# Shaping a minibinder for V-type ATP synthase subunit F

The target is subunit F of a V-type ATP synthase from Actinomycetes, though the sequence used here may cover just one domain of it. The binding site spans a short helical stretch, the neighbouring strands and a few loop residues.

Target sequence: MSHTIAAIGEQALLDGFLLAGVSVFAGSTDEEFRHAWRALPEGTAVVVLTPAAARSLDQLLADPRSPMSVVLPS

The binder is an 86-residue miniprotein that lays two helices across this site.

Starting design: MSEKERKARKLERAYEQFAEGVEEVLRKIRENIEELEELIESGELSEEEARRARKWIEKYAELGRIAYALREKARKKYEEELEELR

The two are predicted to dock like this:
């Protein structure tokens, strides 16, 4: 369970997760966020998303087989 | 403000962002457990469906413990890094 929680979004908004040792997949464009989603480790149970990442991934988040996702407040 | 104060405020904001994220994770876990418990108590599930729902509750409870432990670990690391700024 070494990758139970992962985070995707802009680096500046995820510094706290990096400090805590969470796997952070930083990006700034839709394509970078989608790439990060595809790179999520096997066994990821929760994905924490910045608002921009959540907007870019909206169709992927609708898949019922996706891990649980949580959008950070703005 | 001084450089030390600027770094300390960035560190505090980073921890606050993380803590808010963990609180949202824990809240969603609690909601999912409550919904499953409510469904089980409704009597609408078959025996097998109820068994699967209880397994999901166990999984969510484990996720909650992991999230809580991660928050405590981060608090310790935040405190250690803040101490190094002094």
């Amino acid at each position: 369970m070494s990758h139970t929680i992962a985070a995707i979004g802009e680096q500046a908004l995820l510094d706290g997760f990096l400090l805590a040792g969470v796997s952070v997949f930083a990006g700034s464009t839709d394509e970078e966020f989608r790439h990060a989603w595809r790179a999520l480790p096997e066994g990821t149970a929760v994905v924490v998303l910045t608002p921009a990442a959540a907007r870019s991934l909206d169709q992927l988040l609708a898949d019922p087989r996706s891990p649980m996702s949580v959008v950070l407040p703005s | 403000m001084s450089e030390k104060e600027r770094k300390a405020r960035k560190l505090e904001r980073a921890y606050e962002q993380f803590a808010e994220g963990v609180e949202e994770v824990l809240r969603k876990i609690r909601e999912n457990i409550e919904e499953l418990e409510e469904l089980i108590e409704s009597g609408e599930l078959s025996e097998e469906e109820a068994r699967r729902a209880r397994k999901w509750i166990e999984k969510y409870a484990e996720l909650g413990r992991i999230a809580y432990a991660l928050r405590e670990k981060a608090r310790k690391k935040y405190e250690e890094e803040l101490e190094e700024l002094r």

All structures and outcomes here are computed, so each verdict reflects a prediction and not a laboratory measurement. Each variant adds one binder mutation to the incumbent, the best design so far, and is compared with it.

## Facing the target's strands

Q: What happens with K28N, which replaces a long lysine on the binder's first helix with a short, neutral amide?

A: The variant ranks far lower and is dropped. Binder Lys28 lies against target Met68 and Val70, whereas with asparagine the binder cannot be placed reliably. Lysine has a long hydrocarbon stem beneath its charge, and asparagine probably cannot cover the same nonpolar surface.

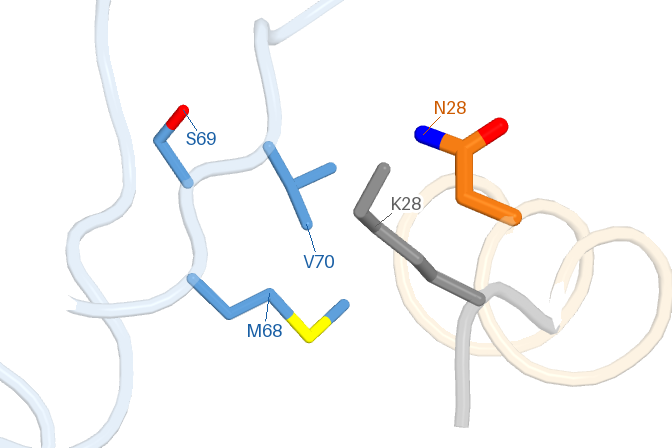
K28N beside target Met68, Ser69 and Val70; close-ups show the old side chain in gray, the new one in orange and target residues in blue. These views use one predicted model apiece and draw its polar contacts as dashes; the discussion ignores those that don't recur across predictions.

Q: How does I29P, a proline one position along, fare?

A: It is predicted to bind much worse, so the starting design stays. Binder Ile29 rests on target Met68, and the proline variant has no dependable pose. Proline lacks the backbone NH that a helix needs for hydrogen bonding, so it may distort the helix as well as remove a hydrophobic contact.

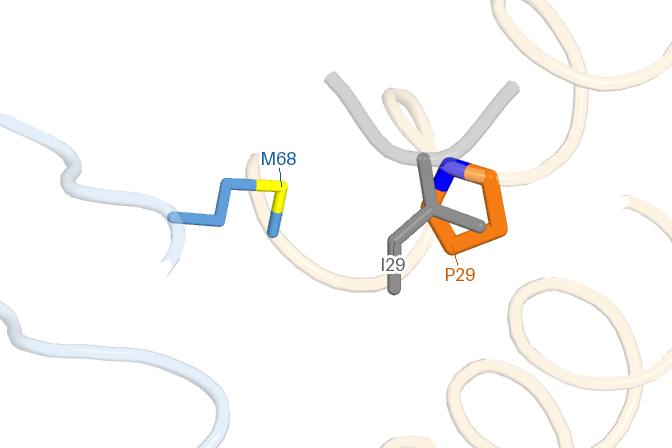
I29P laid onto the earlier design's pose, with target Met68.

## Along the second helix

Q: Does reversing a charge on the second helix with E62K matter?

A: The ranking is essentially unchanged, and the mutation is not kept. Neither Glu62 nor Lys62 on the binder makes lasting contact with the target, which likely explains why either charge is tolerated.

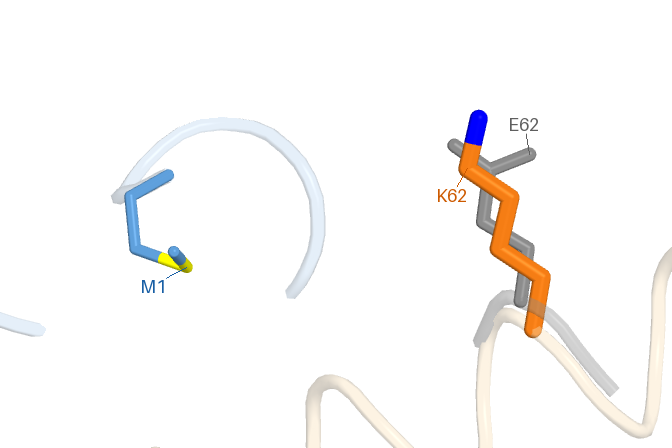
E62K, shown with target Met1.

Q: What about L70I, which moves a side-chain branch closer to the backbone?

A: It ranks about level with the incumbent, which stays. Binder Leu70 sits against target Ala20 and Val22, while isoleucine only grazes those residues and target Ile5. The looser fit carries no clear predicted cost.

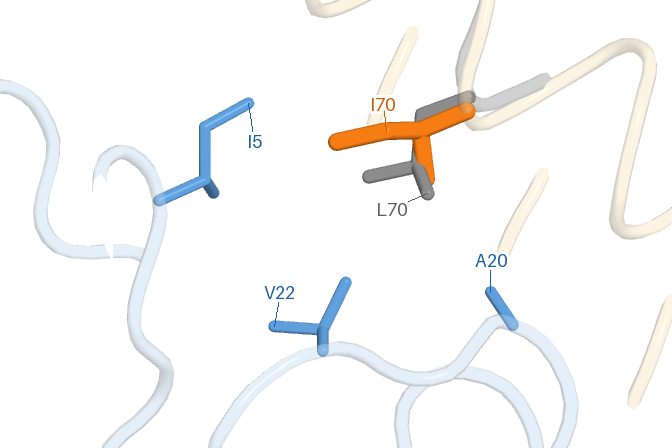
L70I near target Ile5, Ala20 and Val22.

## Across the target's helix and strands

Q: What does A14D do, putting an acid in place of a small alanine on the first helix?

A: The modelled interface improves, and this variant becomes the incumbent. Binder Ala14 touches target Asp15; aspartate touches both Asp15 and Gly16, bringing like charges close together. That would normally be unfavorable, but binder Lys10 now forms a salt bridge with target Asp15, and binder Gln17 gains hydrogen bonds to the backbone of target Leu13 and Asp15. These gains may outweigh the repulsion.

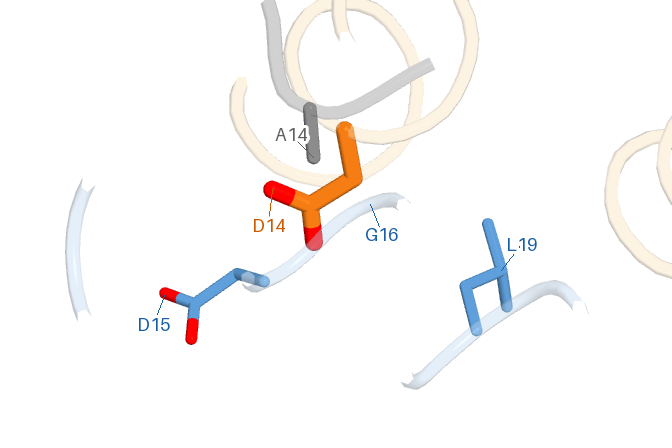
A14D with target Asp15, Gly16 and Leu19.

Q: How does a charge reversal on the first helix, E24K, turn out?

A: It is expected to hurt badly and is discarded. Binder Glu24 lies against target Val70 and Pro73, and with lysine the binder's placement becomes uncertain. No salt bridge to the target is lost, so the contacts do not explain the size of the drop.

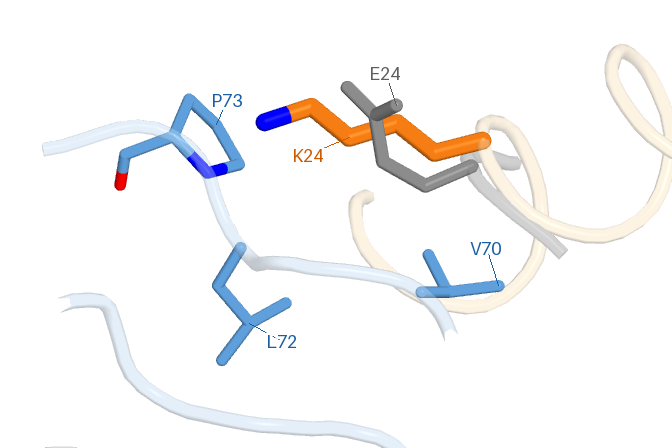
E24K laid onto the earlier design's pose, with target Val70, Leu72 and Pro73.

Q: What comes of shortening a second-helix leucine with L70V?

A: The variant ranks lower, and the incumbent holds. Binder Leu70 contacts target Val22, while valine only brushes it and Ala20. Binder Lys28 and Glu81 gain contacts, but Gln17 loses hydrogen bonds to the target backbone and Phe18 loses touch with target Val22. Since isoleucine is tolerated in the starting design, valine may simply be too small.

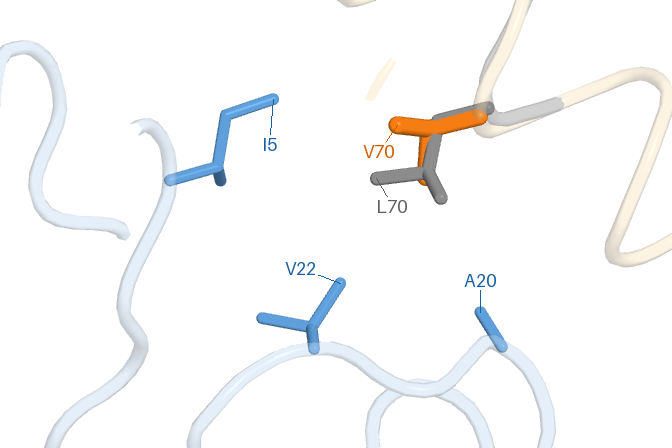
L70V near target Ile5, Ala20 and Val22.

Q: What follows from F18S, which trades an aromatic ring on the first helix for a small hydroxyl side chain?

A: The modelled interface deteriorates sharply, and phenylalanine stays. Binder Phe18 spreads over target Gly16, Phe17, Ala20 and Val22; with serine, no convincing pose emerges. Glycine and alanine leave room on a helix surface for a broad ring, and serine presumably leaves that space unfilled.

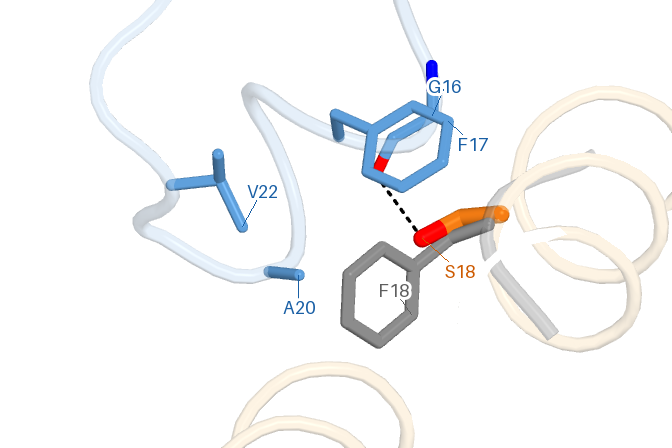
F18S among target Gly16, Phe17, Ala20 and Val22.

Q: Does E20D, the same charge on a shorter first-helix side chain, change anything?

A: Predicted binding is about the same, and the incumbent is retained. Binder Glu20 leans on target Pro73, which aspartate scarcely reaches. Binder Leu11 also loses its contact with target Leu19, and binder Gln17 its hydrogen bond to the backbone of target Asp15, without evident penalty.

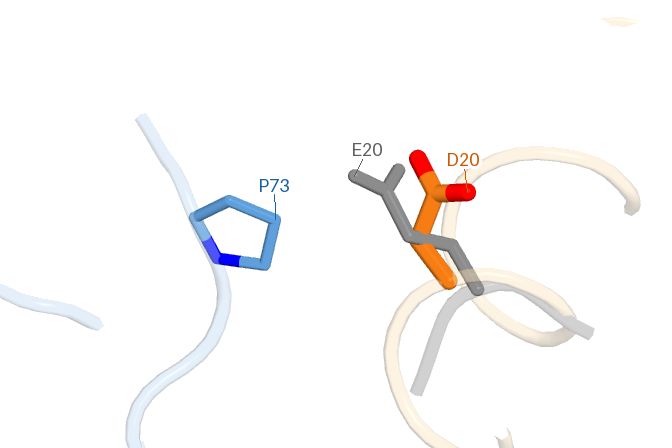
E20D beside target Pro73.

Q: How does V25L, a larger hydrophobic residue on the first helix, compare?

A: It is predicted to bind worse and is set aside. Both side chains contact target Val46 and Val70, so the differences lie elsewhere. Binder Lys28 gains a hydrogen bond to the backbone of target Ser69, but binder Gln17 loses those to target Leu13 and Asp15, and binder Phe18 parts from target Val22. Leucine's shape may nudge the helix out of position.

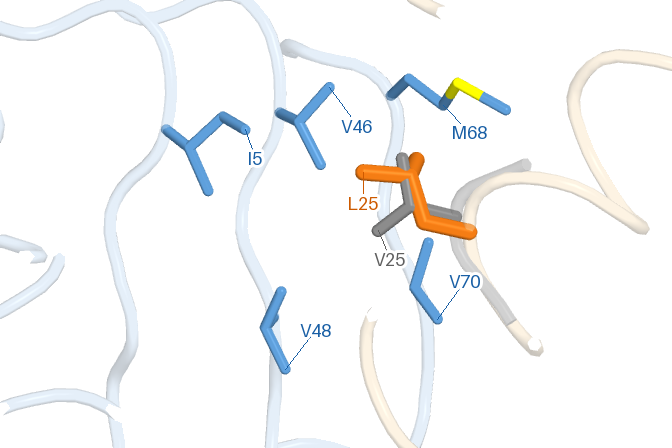
V25L with target Ile5, Val46, Val48, Met68 and Val70.

## Around the target's Leu19

Q: What is the effect of E81L, an acid-to-leucine swap near the end of the second helix?

A: This variant ranks higher and takes over as incumbent, carrying A14D with it. Binder Glu81 only skims target Leu19, whereas leucine settles against it, plausibly a better match for a nonpolar partner. Binder Lys77 and Tyr78 gain hydrogen bonds to the backbone of target Leu19 and Gly16, respectively, and the tyrosine also meets Leu19. In exchange, binder Leu11, Phe18 and Glu24 give up some packing.

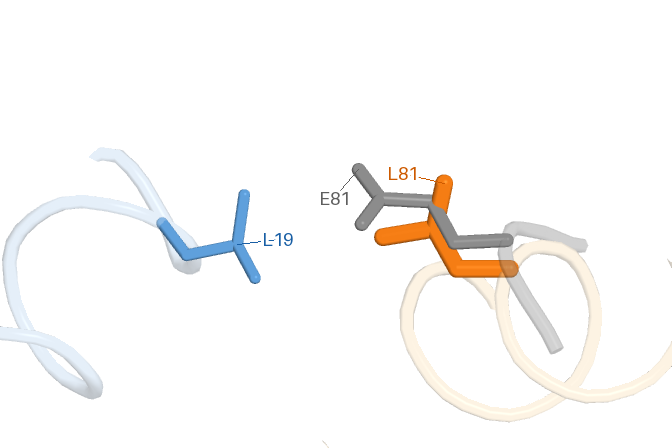
E81L beside target Leu19.

Q: What happens when L11K puts a positive charge early in the first helix?

A: Predicted binding is far worse, and the mutation is rejected. Binder Leu11 makes only glancing contact with target Leu19, yet the lysine variant has no trustworthy pose. So light a contact hardly explains the result. The leucine may also support the packing of the binder's own helices.

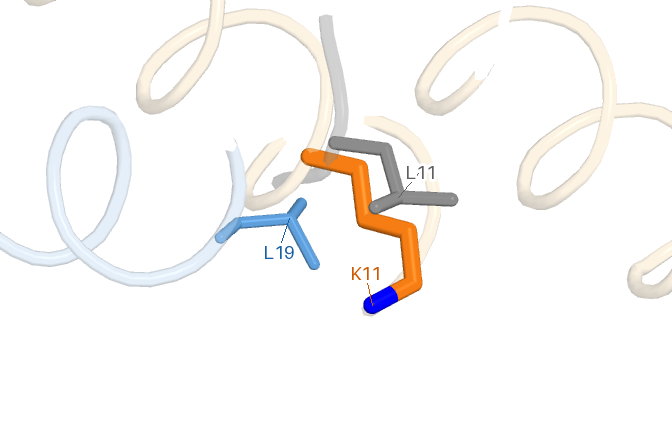
L11K beside target Leu19.

Q: And L81V, a smaller hydrophobic residue near the end of the second helix?

A: It is expected to hurt, so leucine is kept. Binder Leu81 lies against target Leu19, while valine holds no consistent contact with the target. This position appears to need reach as well as nonpolar character.

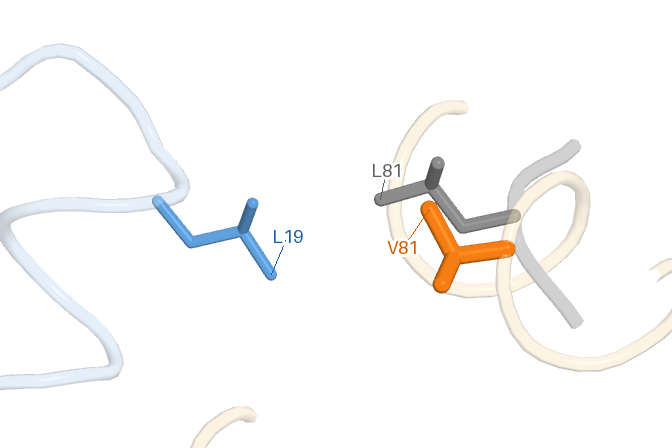
L81V, shown with target Leu19.

Q: Where does L11M land, with a flexible, unbranched nonpolar chain on the first helix?

A: It ranks below the incumbent and is not adopted. The faint contact between binder Leu11 and target Leu19 disappears with methionine. The penalty is smaller than for lysine, suggesting that both hydrophobicity and leucine's shape count here.

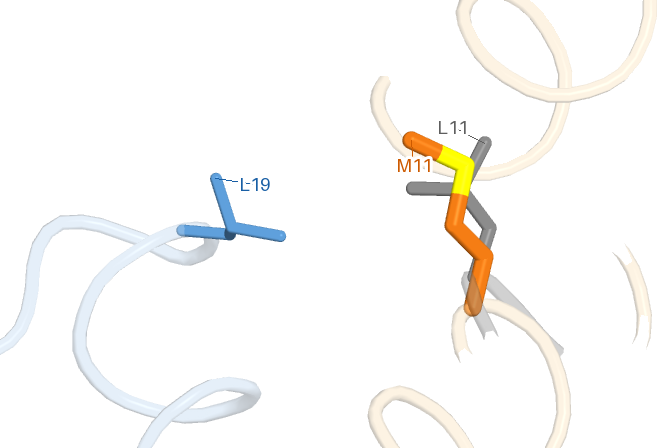
L11M, shown with target Leu19.

## Along the backbone of the target's helix

Q: What does Y78H, exchanging one ring for another on the second helix, bring?

A: The modelled interface deteriorates, and tyrosine remains. Binder Tyr78 hydrogen-bonds to the backbone of target Gly16 and rests on target Leu19. Histidine maintains neither interaction, probably because it is too short to span the gap.

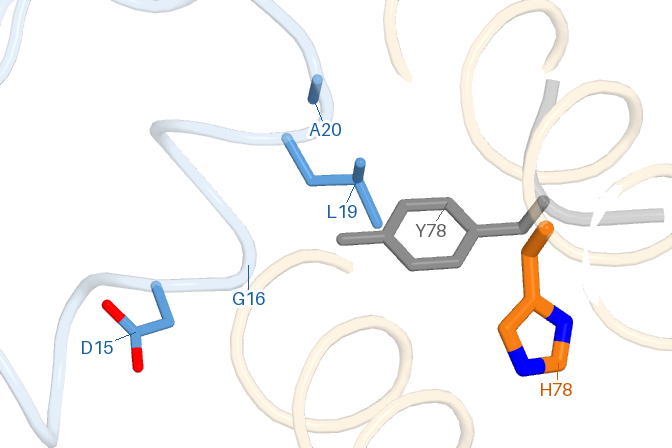
Y78H with target Asp15, Gly16, Leu19 and Ala20.

Q: How does Q17I fare, replacing a polar amide on the first helix with a branched hydrocarbon?

A: It is predicted to bind far better, and joins A14D and E81L in the new incumbent. Binder Gln17 touches target Leu13 and hydrogen-bonds to the backbone of Leu13 and Gly16. Isoleucine gives these up and contacts target Leu72, while binder Lys77 gains packing against target Leu19. Burying nonpolar surface may be worth more here than hydrogen bonds, which must compete with water.

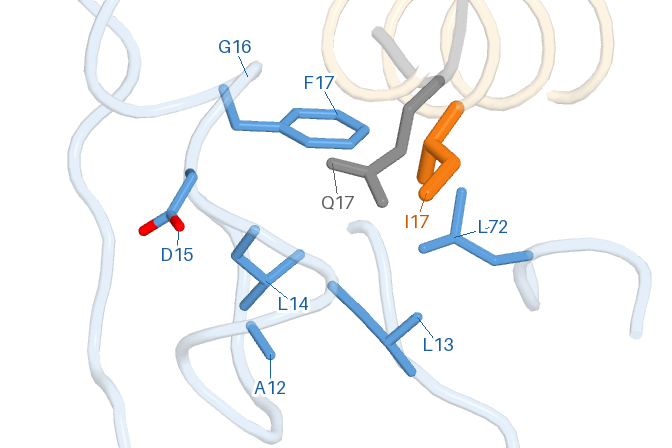
Q17I with nearby target residues, including Leu13, Gly16, Phe17 and Leu72.

## Over the target's Val46 and Val70

Q: Does L63I, a swap between isomers on the second helix, shift the prediction?

A: The variant ranks about the same and is not carried forward. Binder Leu63 covers target Ala45 and Val46, while isoleucine keeps only Ala45. The exact fit at this spot seems to be forgiving.

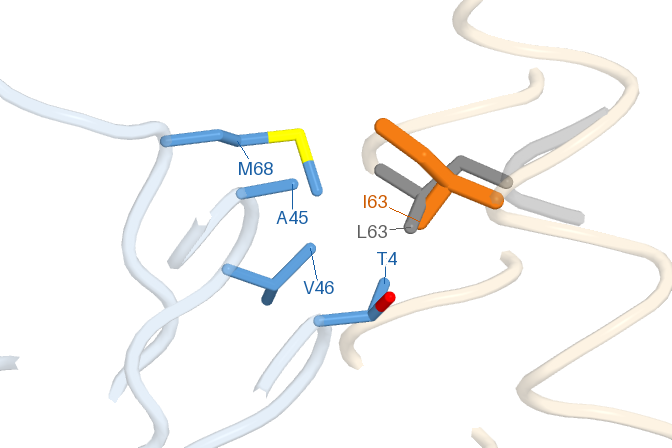
L63I near target Thr4, Ala45, Val46 and Met68.

Q: What results from E24L, which removes a charge from the first helix?

A: The modelled interface holds steady, and the incumbent stays. Binder Glu24 contacts target Val70 and Pro73, and leucine retains Val70. The negative charge therefore looks dispensable, which suggests that the trouble with E24K comes from adding lysine more than from losing glutamate.

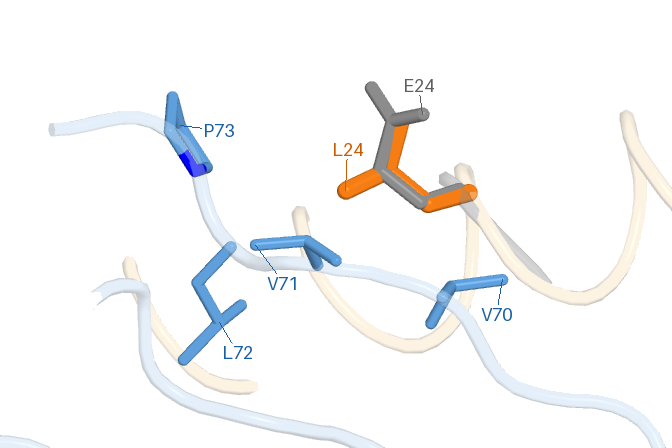
E24L with target Val70, Val71, Leu72 and Pro73.

Q: What about V25I, which adds a carbon to this first-helix side chain while keeping its branch point?

A: Predicted binding hardly moves, so valine is retained. Binder Val25 contacts target Val46 and Val70, and isoleucine adds target Val48 without clear benefit. Valine and isoleucine both branch next to the backbone, unlike leucine, so shape may matter more than size, although V25L is judged against a different incumbent.

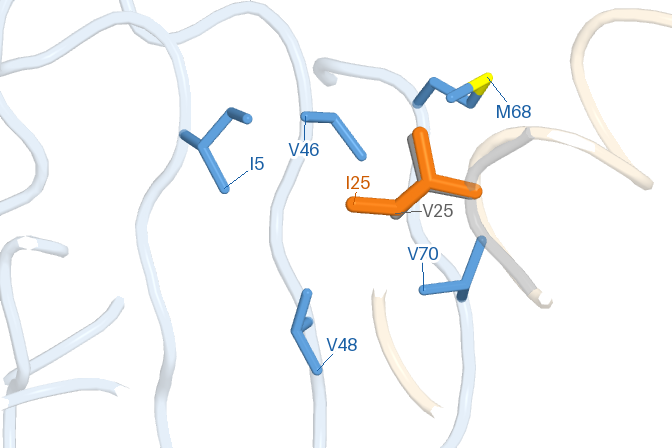
V25I with target Ile5, Val46, Val48, Met68 and Val70.

## The whole interface

The best design carries A14D, Q17I and E81L. It ranks far higher than the starting design, and its interface is predicted with confidence.

Final design: MSEKERKARKLERDYEIFAEGVEEVLRKIRENIEELEELIESGELSEEEARRARKWIEKYAELGRIAYALREKARKKYEELLEELR

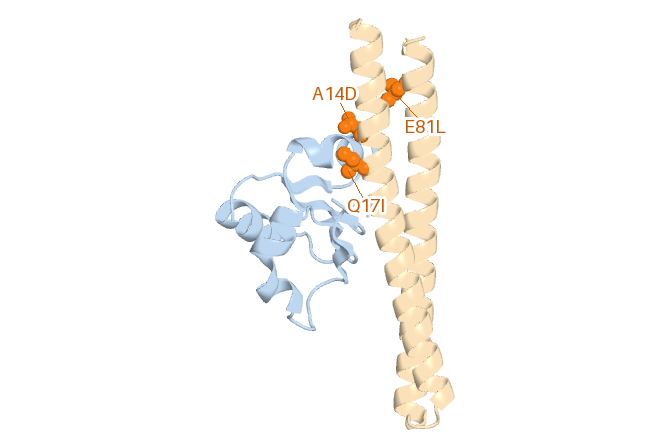
The whole final complex, with the target in pale blue, the binder in pale orange and the side chains that differ from the start as orange spheres.

The predictions favor a mostly hydrophobic binding face with a few well-placed polar groups. Around the target's helix, that means a broad ring at binder position 18 and enough reach at 78 and 81, where tyrosine and leucine join binder Lys77 around target Leu19. At binder position 17, isoleucine against target Leu72 is strongly preferred to a hydrogen-bonding glutamine. Aspartate is favored over alanine at binder position 14 despite the nearby target Asp15, which pairs with binder Lys10.

Over the target's strands, the predictions favor keeping the binder's long Lys28 and hydrophobic Ile29, with valine or isoleucine at 25. Binder positions 63 and 70 accept leucine or isoleucine, 24 accepts glutamate or leucine, and 20 and 62 tolerate the mutations tried.

The binder changes to avoid, by these predictions, are proline at 29, lysine at 11 or 24, leucine at 25, and smaller side chains at 18, 28, 70, 78 or 81. Binder Leu11 is also preferred to methionine, a reminder that a residue can matter even when it scarcely meets the target.